Reading the interface of a minibinder against a Burkholderiales cupin domain protein

The starting design was an 88-residue helical minibinder that rested its second and third helices against a cupin domain protein from Burkholderiales. All structures and binding effects described here were computed, and none was measured.

Target sequence: MTPEYKIQFEQMEWVEVGDGMRFKRFQQDELQLRLVEWDKAMVHPNWCLKGHIGYMVEGEVEIDIAGKVFNYKKGDVFVLPDGEAHKHRPKVLTEKAQFFAVEKVS

Starting design: QQLSPEELIEKMRQVLQQLVQLVQQGGDHSPEVKLLTRTFMRLMQMLAEVAADNPEVQRYANELFDQRQDILIERAERRQRRRRRKKQ

A model of the two together, with the target as the first chain:
């Protein structure tokens, strides 16, 4: 089976979730690629335990990682392993923020 | 009178079941979907308040949140397919 070598997010439609979030998603095997856009209405009350590797495309966010807060803006990369030791919770600082992320689906 | 984590989780599961039914029925249902998605987030917030430092509860809450996202993805894909057929 031949994998997709090129993913063109611009040709995909946004999944409009509401609650300050929309995204585009491509899944191949055990990985998913997401282009995610948040605005200030986005509220994330729980700690996320799922790992993400992502790149900030636009805007600025804070990510609380197990009690320590980091700031990320355009060009920055966040690397968040799986597990409670790396639990994280974001806060959107700008009107909008957008990032690309690679994640394991399982 | 605070709900237990188990009661909150069960209510979240029931909201997800209702979302699935609305998506499977077809049609718009936008007001009902919006209400259910807000209700889910309210329950998740209540769960965070009573069980924030419990890793197993956090993991399960995140699994339910992921299921919510999958349901909304399916809804969006169904609506997109209907719009494309009407344009053809």
């Amino acid at each position: 089976m031949t994998p997709e070598y090129k993913i063109q997010f611009e040709q995909m439609e946004w999944v409009e979730v509401g609650d300050g979030m929309r995204f585009k998603r491509f899944q191949q095997d055990e990985l998913q690629l997401r282009l995610v856009e948040w605005d200030k209405a986005m509220v994330h009350p729980n700690w996320c335990l799922k790992g993400h590797i992502g790149y900030m495309v636009e805007g600025e966010v804070e990510i609380d990682i197990a009690g320590k807060v980091f700031n990320y803006k355009k060009g920055d990369v966040f690397v968040l392993p799986d597990g409670e030791a790396h639990k994280h919770r974001p806060k959107v600082l700008t009107e909008k923020a957008q990032f690309f992320a690679v994640e394991k689906v399982s | 009178q605070q709900l237990s984590p188990e009661e909150l989780i069960e209510k979240m599961r029931q909201v997800l079941q209702q979302l699935v039914q609305l998506v499977q029925q077809g049609g718009d249902h936008s007001p009902e979907v919006k209400l259910l998605t807000r209700t889910f987030m309210r329950l998740m917030q209540m769960l965070a308040e009573v069980a924030a430092d419990n890793p197993e509860v956090q993991r399960y809450a995140n699994e339910l949140f992921d299921q919510r996202q999958d349901i909304l993805i399916e809804r969006a894909e169904r609506r997109q397919r209907r719009r494309r057929r009407k344009k053809q």

On the binder's helix 2, Met41, Met44 and Ala48 leaned on the target loop at Pro45 and Asn46. Helix 3 met the same loop through Gln58 and Asn62, then crossed the target's strands, with Ile73 on Phe23 and Arg25, Ala76 on Val15, and Gln80 on the loop residue Glu13. Binder Asp66, Arg68 and Arg83 formed salt bridges with target Lys50, Asp19 and Glu13, respectively. Each trial was compared with the baseline, meaning the best design up to that point.

Trial 1 put methionine in place of Phe65 and phenylalanine in place of Ile73, both on helix 3, and was predicted to be an improvement. Phe65 had had no consistent partner, while Met65 grazed target His44 and Asn46. Phe73 kept the contacts with target Phe23 and Arg25, where a flat ring may fit an aromatic neighbor and an arginine better than isoleucine does. Binder Asn62 also gained contact with target Cys48 and Leu49, including a hydrogen bond to the Leu49 backbone. Both mutations entered the baseline, their separate contributions unknown.

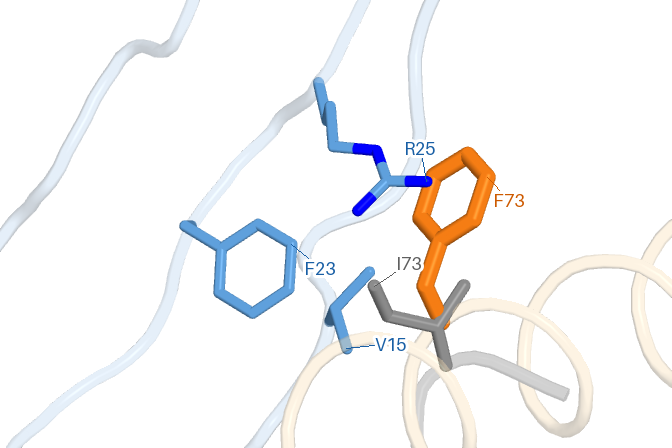
Phenylalanine in place of Ile73 beside target Val15, Phe23 and Arg25, with the old side chain gray, the new one orange and target residues blue. Throughout, dashed lines are the polar contacts of just the one model drawn; the text follows the consensus of the predictions, so the two can differ.

Trial 2 combined threonine in place of Ala48, asparagine in place of Asp66 and phenylalanine in place of Arg83, and seemed to hurt predicted binding. Thr48 added target Asn46 to its Pro45 contact, but Asn66 lost a faint contact with target Lys50, and Phe83 found nothing to replace the salt bridge to target Glu13. Binder Asn62 also lost its hydrogen bond to the target's Trp47 backbone. Removing charges that complemented the target plausibly contributed, and the baseline stood.

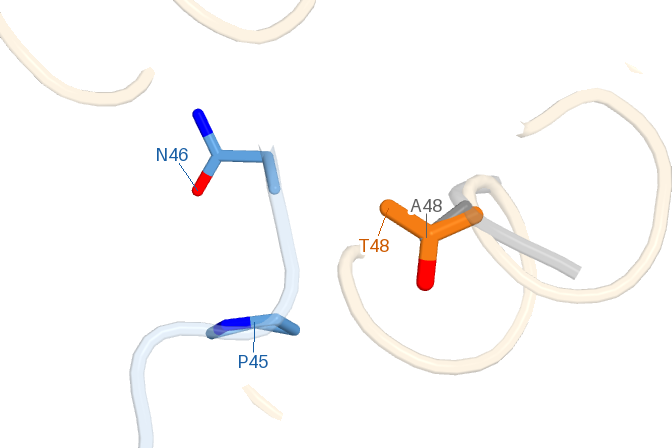
Threonine in place of Ala48, with target Pro45 and Asn46.

As for trial 3, with methionine in place of Ala52 and asparagine in place of Phe73, the binder ended up binding far worse in the prediction. The loop residue at 52 merely swapped a glancing contact with target Trp47 for one with Pro45. Asn73 still reached target Arg25 but left Phe23. A small polar amide covers an aromatic surface poorly, which made it the likelier culprit. Neither mutation was kept.

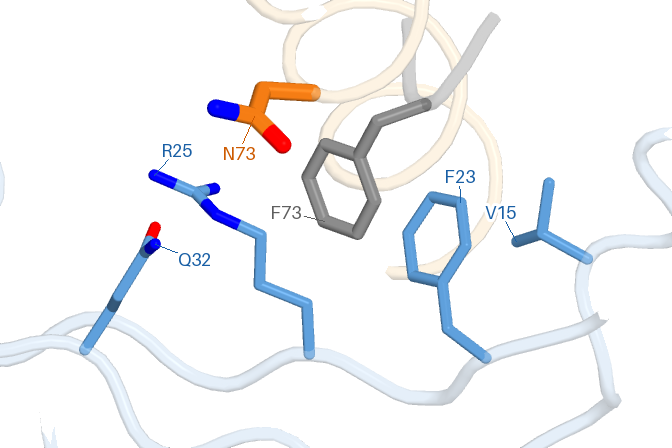
Asparagine in place of Phe73, with target Val15, Phe23, Arg25 and Gln32.

When trial 4 introduced histidine in place of Arg68 and phenylalanine in place of Leu72, predicted binding improved. His68 gave up the salt bridge to target Asp19 and only brushed Val17, so that charge pair was evidently dispensable here. Phe72 sat on target Val17 as leucine had, perhaps covering this nonpolar strand residue more fully. Elsewhere, binder His29 met target Glu16 and binder Arg79 paired with target Glu13, although binder Ala76 eased off target Val15. Both mutations were carried forward.

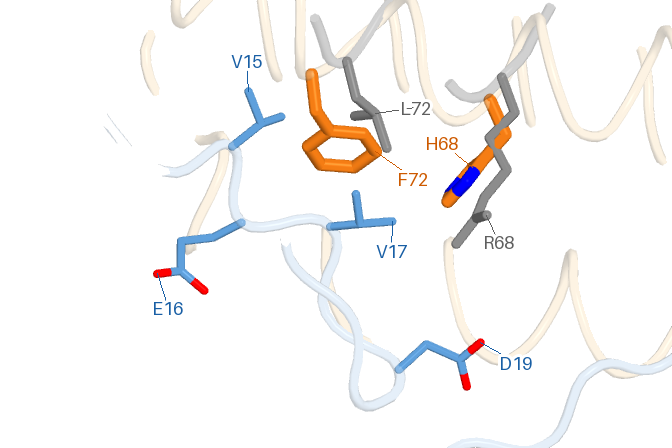
Phenylalanine in place of Leu72 and histidine in place of Arg68, with target Val15, Glu16, Val17 and Asp19.

For the trial 5 variant, with tyrosine in place of Phe72 and leucine in place of Gln80, predicted affinity declined sharply. Tyr72 touched target Val15 as well as Val17, but its hydroxyl may have been unwelcome beside those nonpolar side chains. Leu80 lost glutamine's hydrogen bond to the backbone of target Gln11 and made no lasting contact instead, while binder His29 left target Glu16. The blame could not be divided, and the variant was dropped.

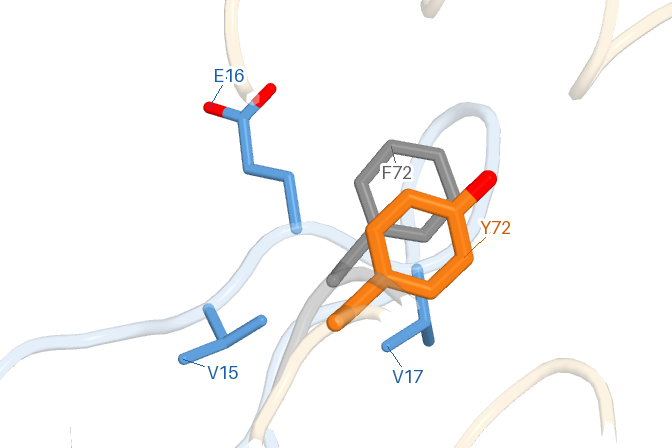
Tyrosine in place of Phe72, with target Val15, Glu16 and Val17.

Trial 6, with isoleucine in place of Met65 and asparagine in place of Gln80, appeared to compromise modelled binding badly. Met65 had by then settled on target Pro45, whereas the shorter, branched isoleucine only skimmed His44. Asn80 lost the bond to target Gln11 and lay loosely by Met12 and Glu13. Other contacts were reshuffled, with binder Met41 leaving target Pro45 and binder Asn62 losing its bond to target Leu49. A poorer fit against that loop was one plausible cause, and the baseline stayed.

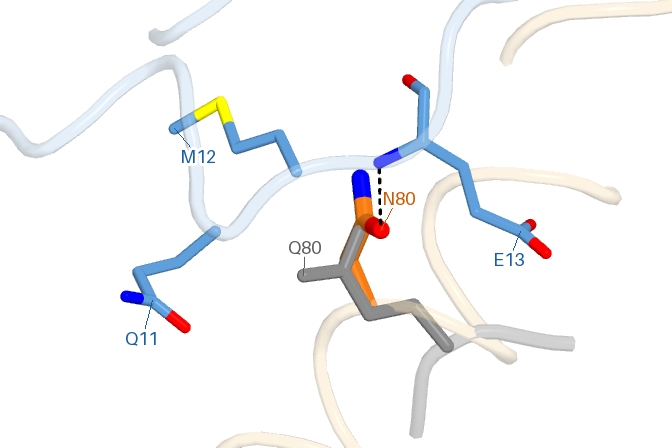
Asparagine in place of Gln80, with target Gln11, Met12 and Glu13.

Trial 7 put alanine in place of Met44 and asparagine in place of Gln69, and was predicted to be a major setback. Both mutations shortened a side chain. Ala44 kept target Pro45 but lost Asn46, and Asn69, on helix 3, kept target Phe23 but lost Met21. Binder Asn62 also traded its hold on target Leu49 for a hydrogen bond to Asn46. The smaller residues probably left the interface underfilled, and neither was retained.

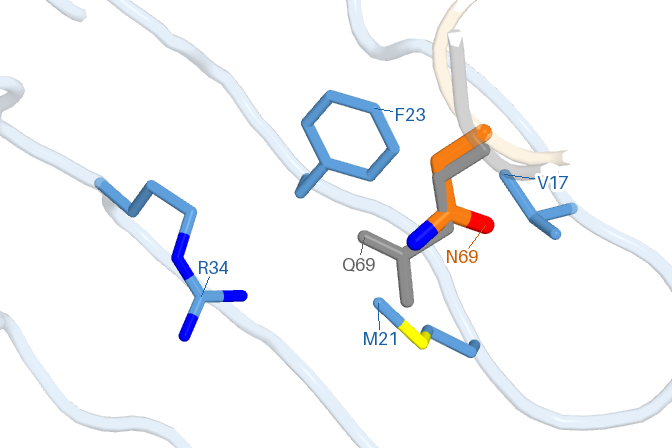
Asparagine in place of Gln69, with target Val17, Met21, Phe23 and Arg34.

In trial 8, tryptophan in place of Ala61 and lysine in place of Phe72 seemed to hurt predicted binding severely. Ala61 had scarcely reached target Asn46, while Trp61 pressed against Pro45 and Asn46. Lys72 stayed on target Val17 and added a salt bridge to Asp19. These new contacts belonged to a different pose, however, suggesting that the added bulk, the lost ring or both had upset the original fit. The baseline was unchanged.

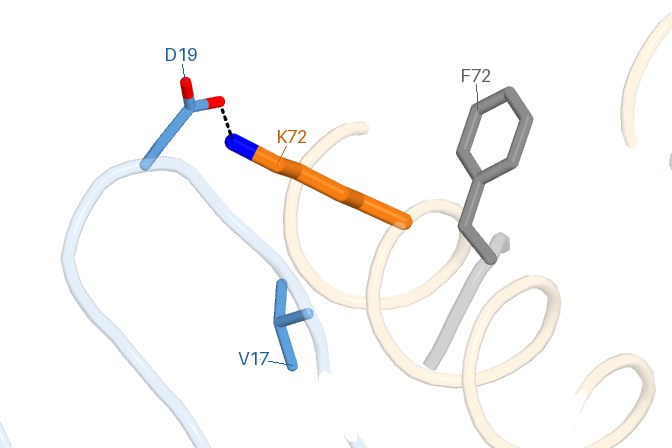
Lysine in place of Phe72, with target Val17 and Asp19 and the baseline binder superimposed on the variant's pose.

As for trial 9, with glutamate in place of each of Ala52, Asp66 and Gln69, the binder was predicted to bind worse. Position 52 stayed clear of the target. Glu66 kept a salt bridge to target Lys50 and added a hydrogen bond to Ser106. Glu69 remained on target Phe23 and paired with Arg25 and Arg34, but lost Met21. Charged groups are costly to pull out of water, so the new pairs may not have repaid that cost. The mutations were discarded.

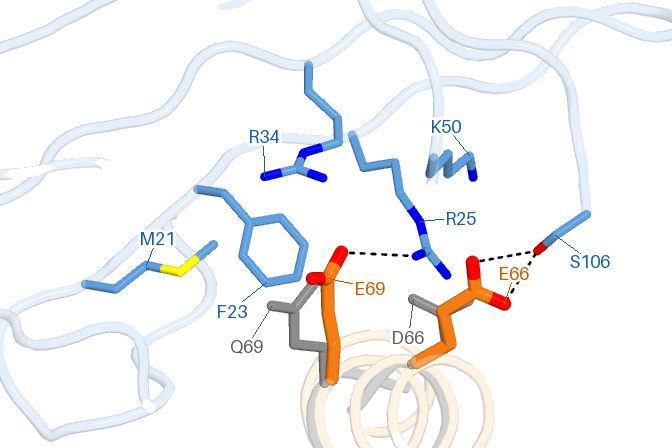
Glutamate in place of Gln69 and of Asp66, with target Met21, Phe23, Arg25, Arg34, Lys50 and Ser106.

When trial 10 introduced leucine in place of Met41, leucine in place of Arg59 and asparagine in place of Asp70, predicted binding held about steady. Leu41 kept target Asp19 but lost Pro45. Leu59 lay against target Leu49 as arginine had, suggesting that this contact relied on the hydrocarbon part of the side chain. Asn70 replaced a salt bridge to target Arg25 with a hydrogen bond. Gains and losses around the target's Pro45 loop may have cancelled, and the baseline was kept.

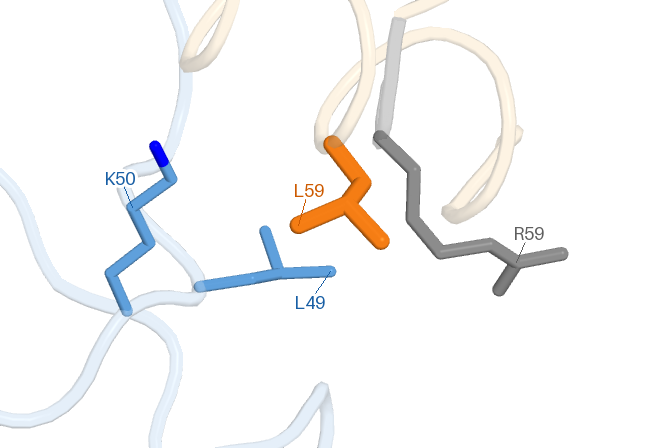
Leucine in place of Arg59, with target Leu49 and Lys50.

For the trial 11 variant, with aspartate in place of Thr37 and methionine in place of Phe73, predicted affinity fell steeply. The variant could not be placed reliably on the target, so its contacts were unknown. Thr37, on helix 2, had sat just within reach of target Val17 and Asp19, where another acid might be repelled, and methionine removed the ring that had covered target Phe23 and Arg25. Either could have mattered, and both were left behind.

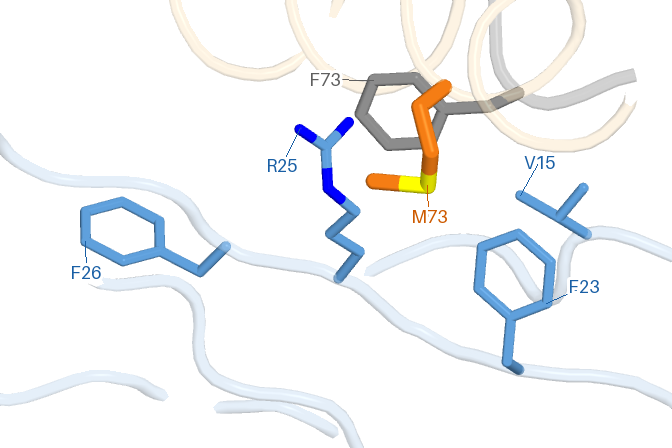
Methionine in place of Phe73, with target Val15, Phe23, Arg25 and Phe26.

Trial 12, with proline in place of Arg59, serine in place of Asn62 and leucine in place of Ala76, appeared to compromise computed binding heavily. Pro59 still touched target Leu49, but proline tends to distort helices. Ser62 only skimmed the loop, losing asparagine's hydrogen bonds to the backbone of target Trp47 and Leu49. Leu76 made firmer contact with target Glu13 and Val15 than alanine had, which apparently could not offset the other changes. The baseline remained.

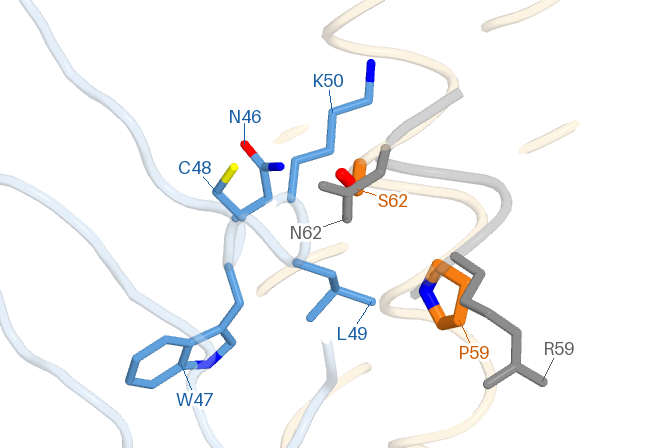
Serine in place of Asn62 and proline in place of Arg59, with target Asn46, Trp47, Cys48, Leu49 and Lys50.

Trial 13 put phenylalanine in place of His29, lysine in place of Gln45 and valine in place of Gln80, and was predicted to be a large setback. Phe29, in a binder loop, stayed against target Glu16, though without histidine's polar character. Lys45, like glutamine, hardly met target Pro45. Val80 lost the bond to target Gln11 and only grazed Glu13. These modest differences did not explain the size of the drop, and the variant was set aside.

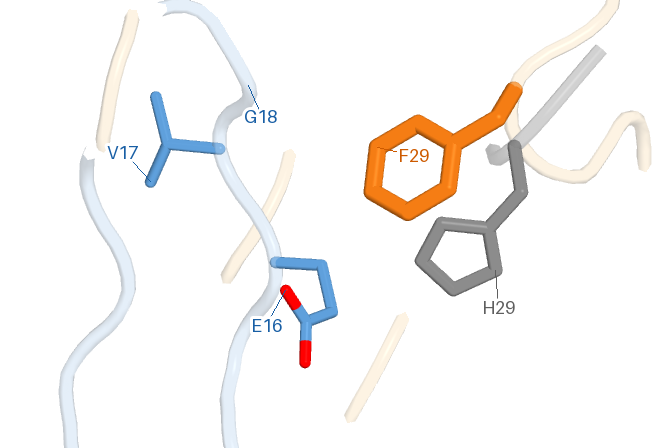
Phenylalanine in place of His29, with target Glu16, Val17 and Gly18.

In trial 14, tyrosine in place of Pro55, valine in place of Ala76 and valine in place of Gln80 seemed to help predicted binding. Tyr55, early in helix 3, kept proline's contact with target Glu84 and extended to Leu49. Val76 turned light contacts with target Glu13 and Val15 into close ones, and Val80 rested against Glu13. Fuller nonpolar contact at both ends of the helix was a reasonable explanation. Since Val80 had also appeared in trial 13, its effect presumably depended on, or was outweighed by, the accompanying mutations, and the Gln11 bond was not essential. All three joined the baseline.

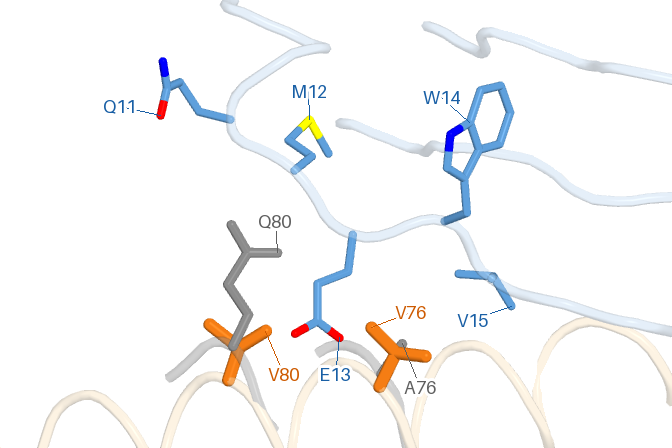
Valine in place of Ala76 and of Gln80, with target Gln11, Met12, Glu13, Trp14 and Val15.

As for trial 15, with methionine in place of Gln45 and glutamate in place of Gln69, the modelled binder ended up binding far worse. Met45 closed in on target Pro45, but the pose shifted and binder Met41, Met44 and Met65 all came off that proline. Glu69 lost target Met21 and Phe23 without finding another stable partner. Crowding at the loop or the new charge could have moved the binder, and neither mutation was adopted.

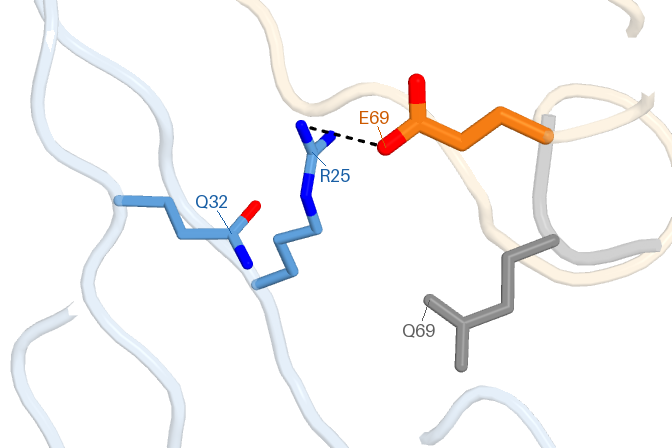
Glutamate in place of Gln69, with target Arg25 and Gln32 and the baseline binder superimposed on the variant's pose.

When trial 16 introduced histidine in place of Gln58 and glutamate in place of Gln69, predicted binding declined greatly. His58 firmed up a marginal contact with target Leu49. Glu69 kept target Phe23 and paired with Arg34, but again lost Met21. Glutamate at 69 had now fared poorly alongside three different sets of mutations, which implicated it, although it was never tested alone. The baseline stood.

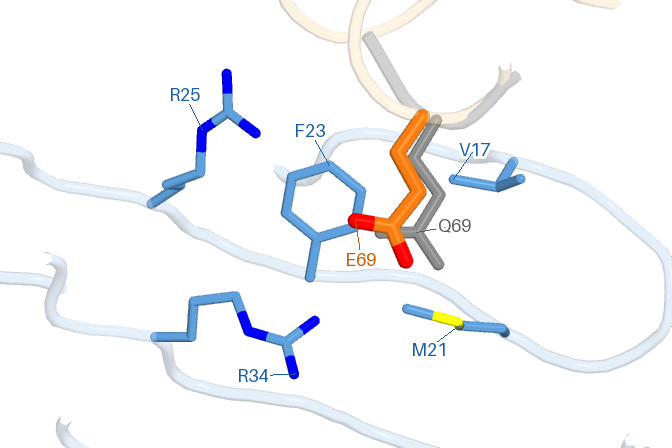
Glutamate in place of Gln69, with target Val17, Met21, Phe23, Arg25 and Arg34.

The best design overall came from trial 14. It carried Tyr55, Met65, His68, Phe72, Phe73, Val76 and Val80, had a confidently modelled interface, and was predicted to bind far better than the start.

Final design: QQLSPEELIEKMRQVLQQLVQLVQQGGDHSPEVKLLTRTFMRLMQMLAEVAADNYEVQRYANELMDQHQDIFFERVERRVRRRRRKKQ

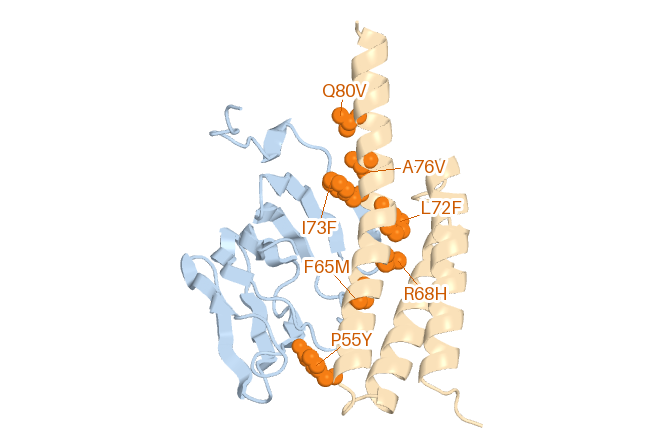
The whole final complex, with the target pale blue, the binder pale orange and side chains that differ from the start as orange spheres.

With the caveat that mutations always came in groups, the predictions favored close, largely nonpolar coverage of the target's strands. That meant phenylalanine at binder position 72 on target Val17, phenylalanine at 73 on target Val15, Phe23 and Arg25, and valines at 76 and 80 toward target Glu13. At 69 they favored glutamine, neutral and long enough to reach both target Met21 and Phe23. Along the target loop from Pro45 to Leu49, they favored methionines at binder positions 44 and 65, tyrosine at 55, and Asn62 bonded to the backbone. Binder Arg79 and Arg83 complemented target Glu13, while positions 41, 59 and 70 tolerated a joint change.

The predictions disfavored variants with glutamate at 69, shorter side chains at 44, 62, 65 or 69, proline at 59, tyrosine or lysine at 72, or no aromatic ring at 73. New salt bridges were no guarantee of better predicted binding, particularly when they came with lost nonpolar contact or a changed pose.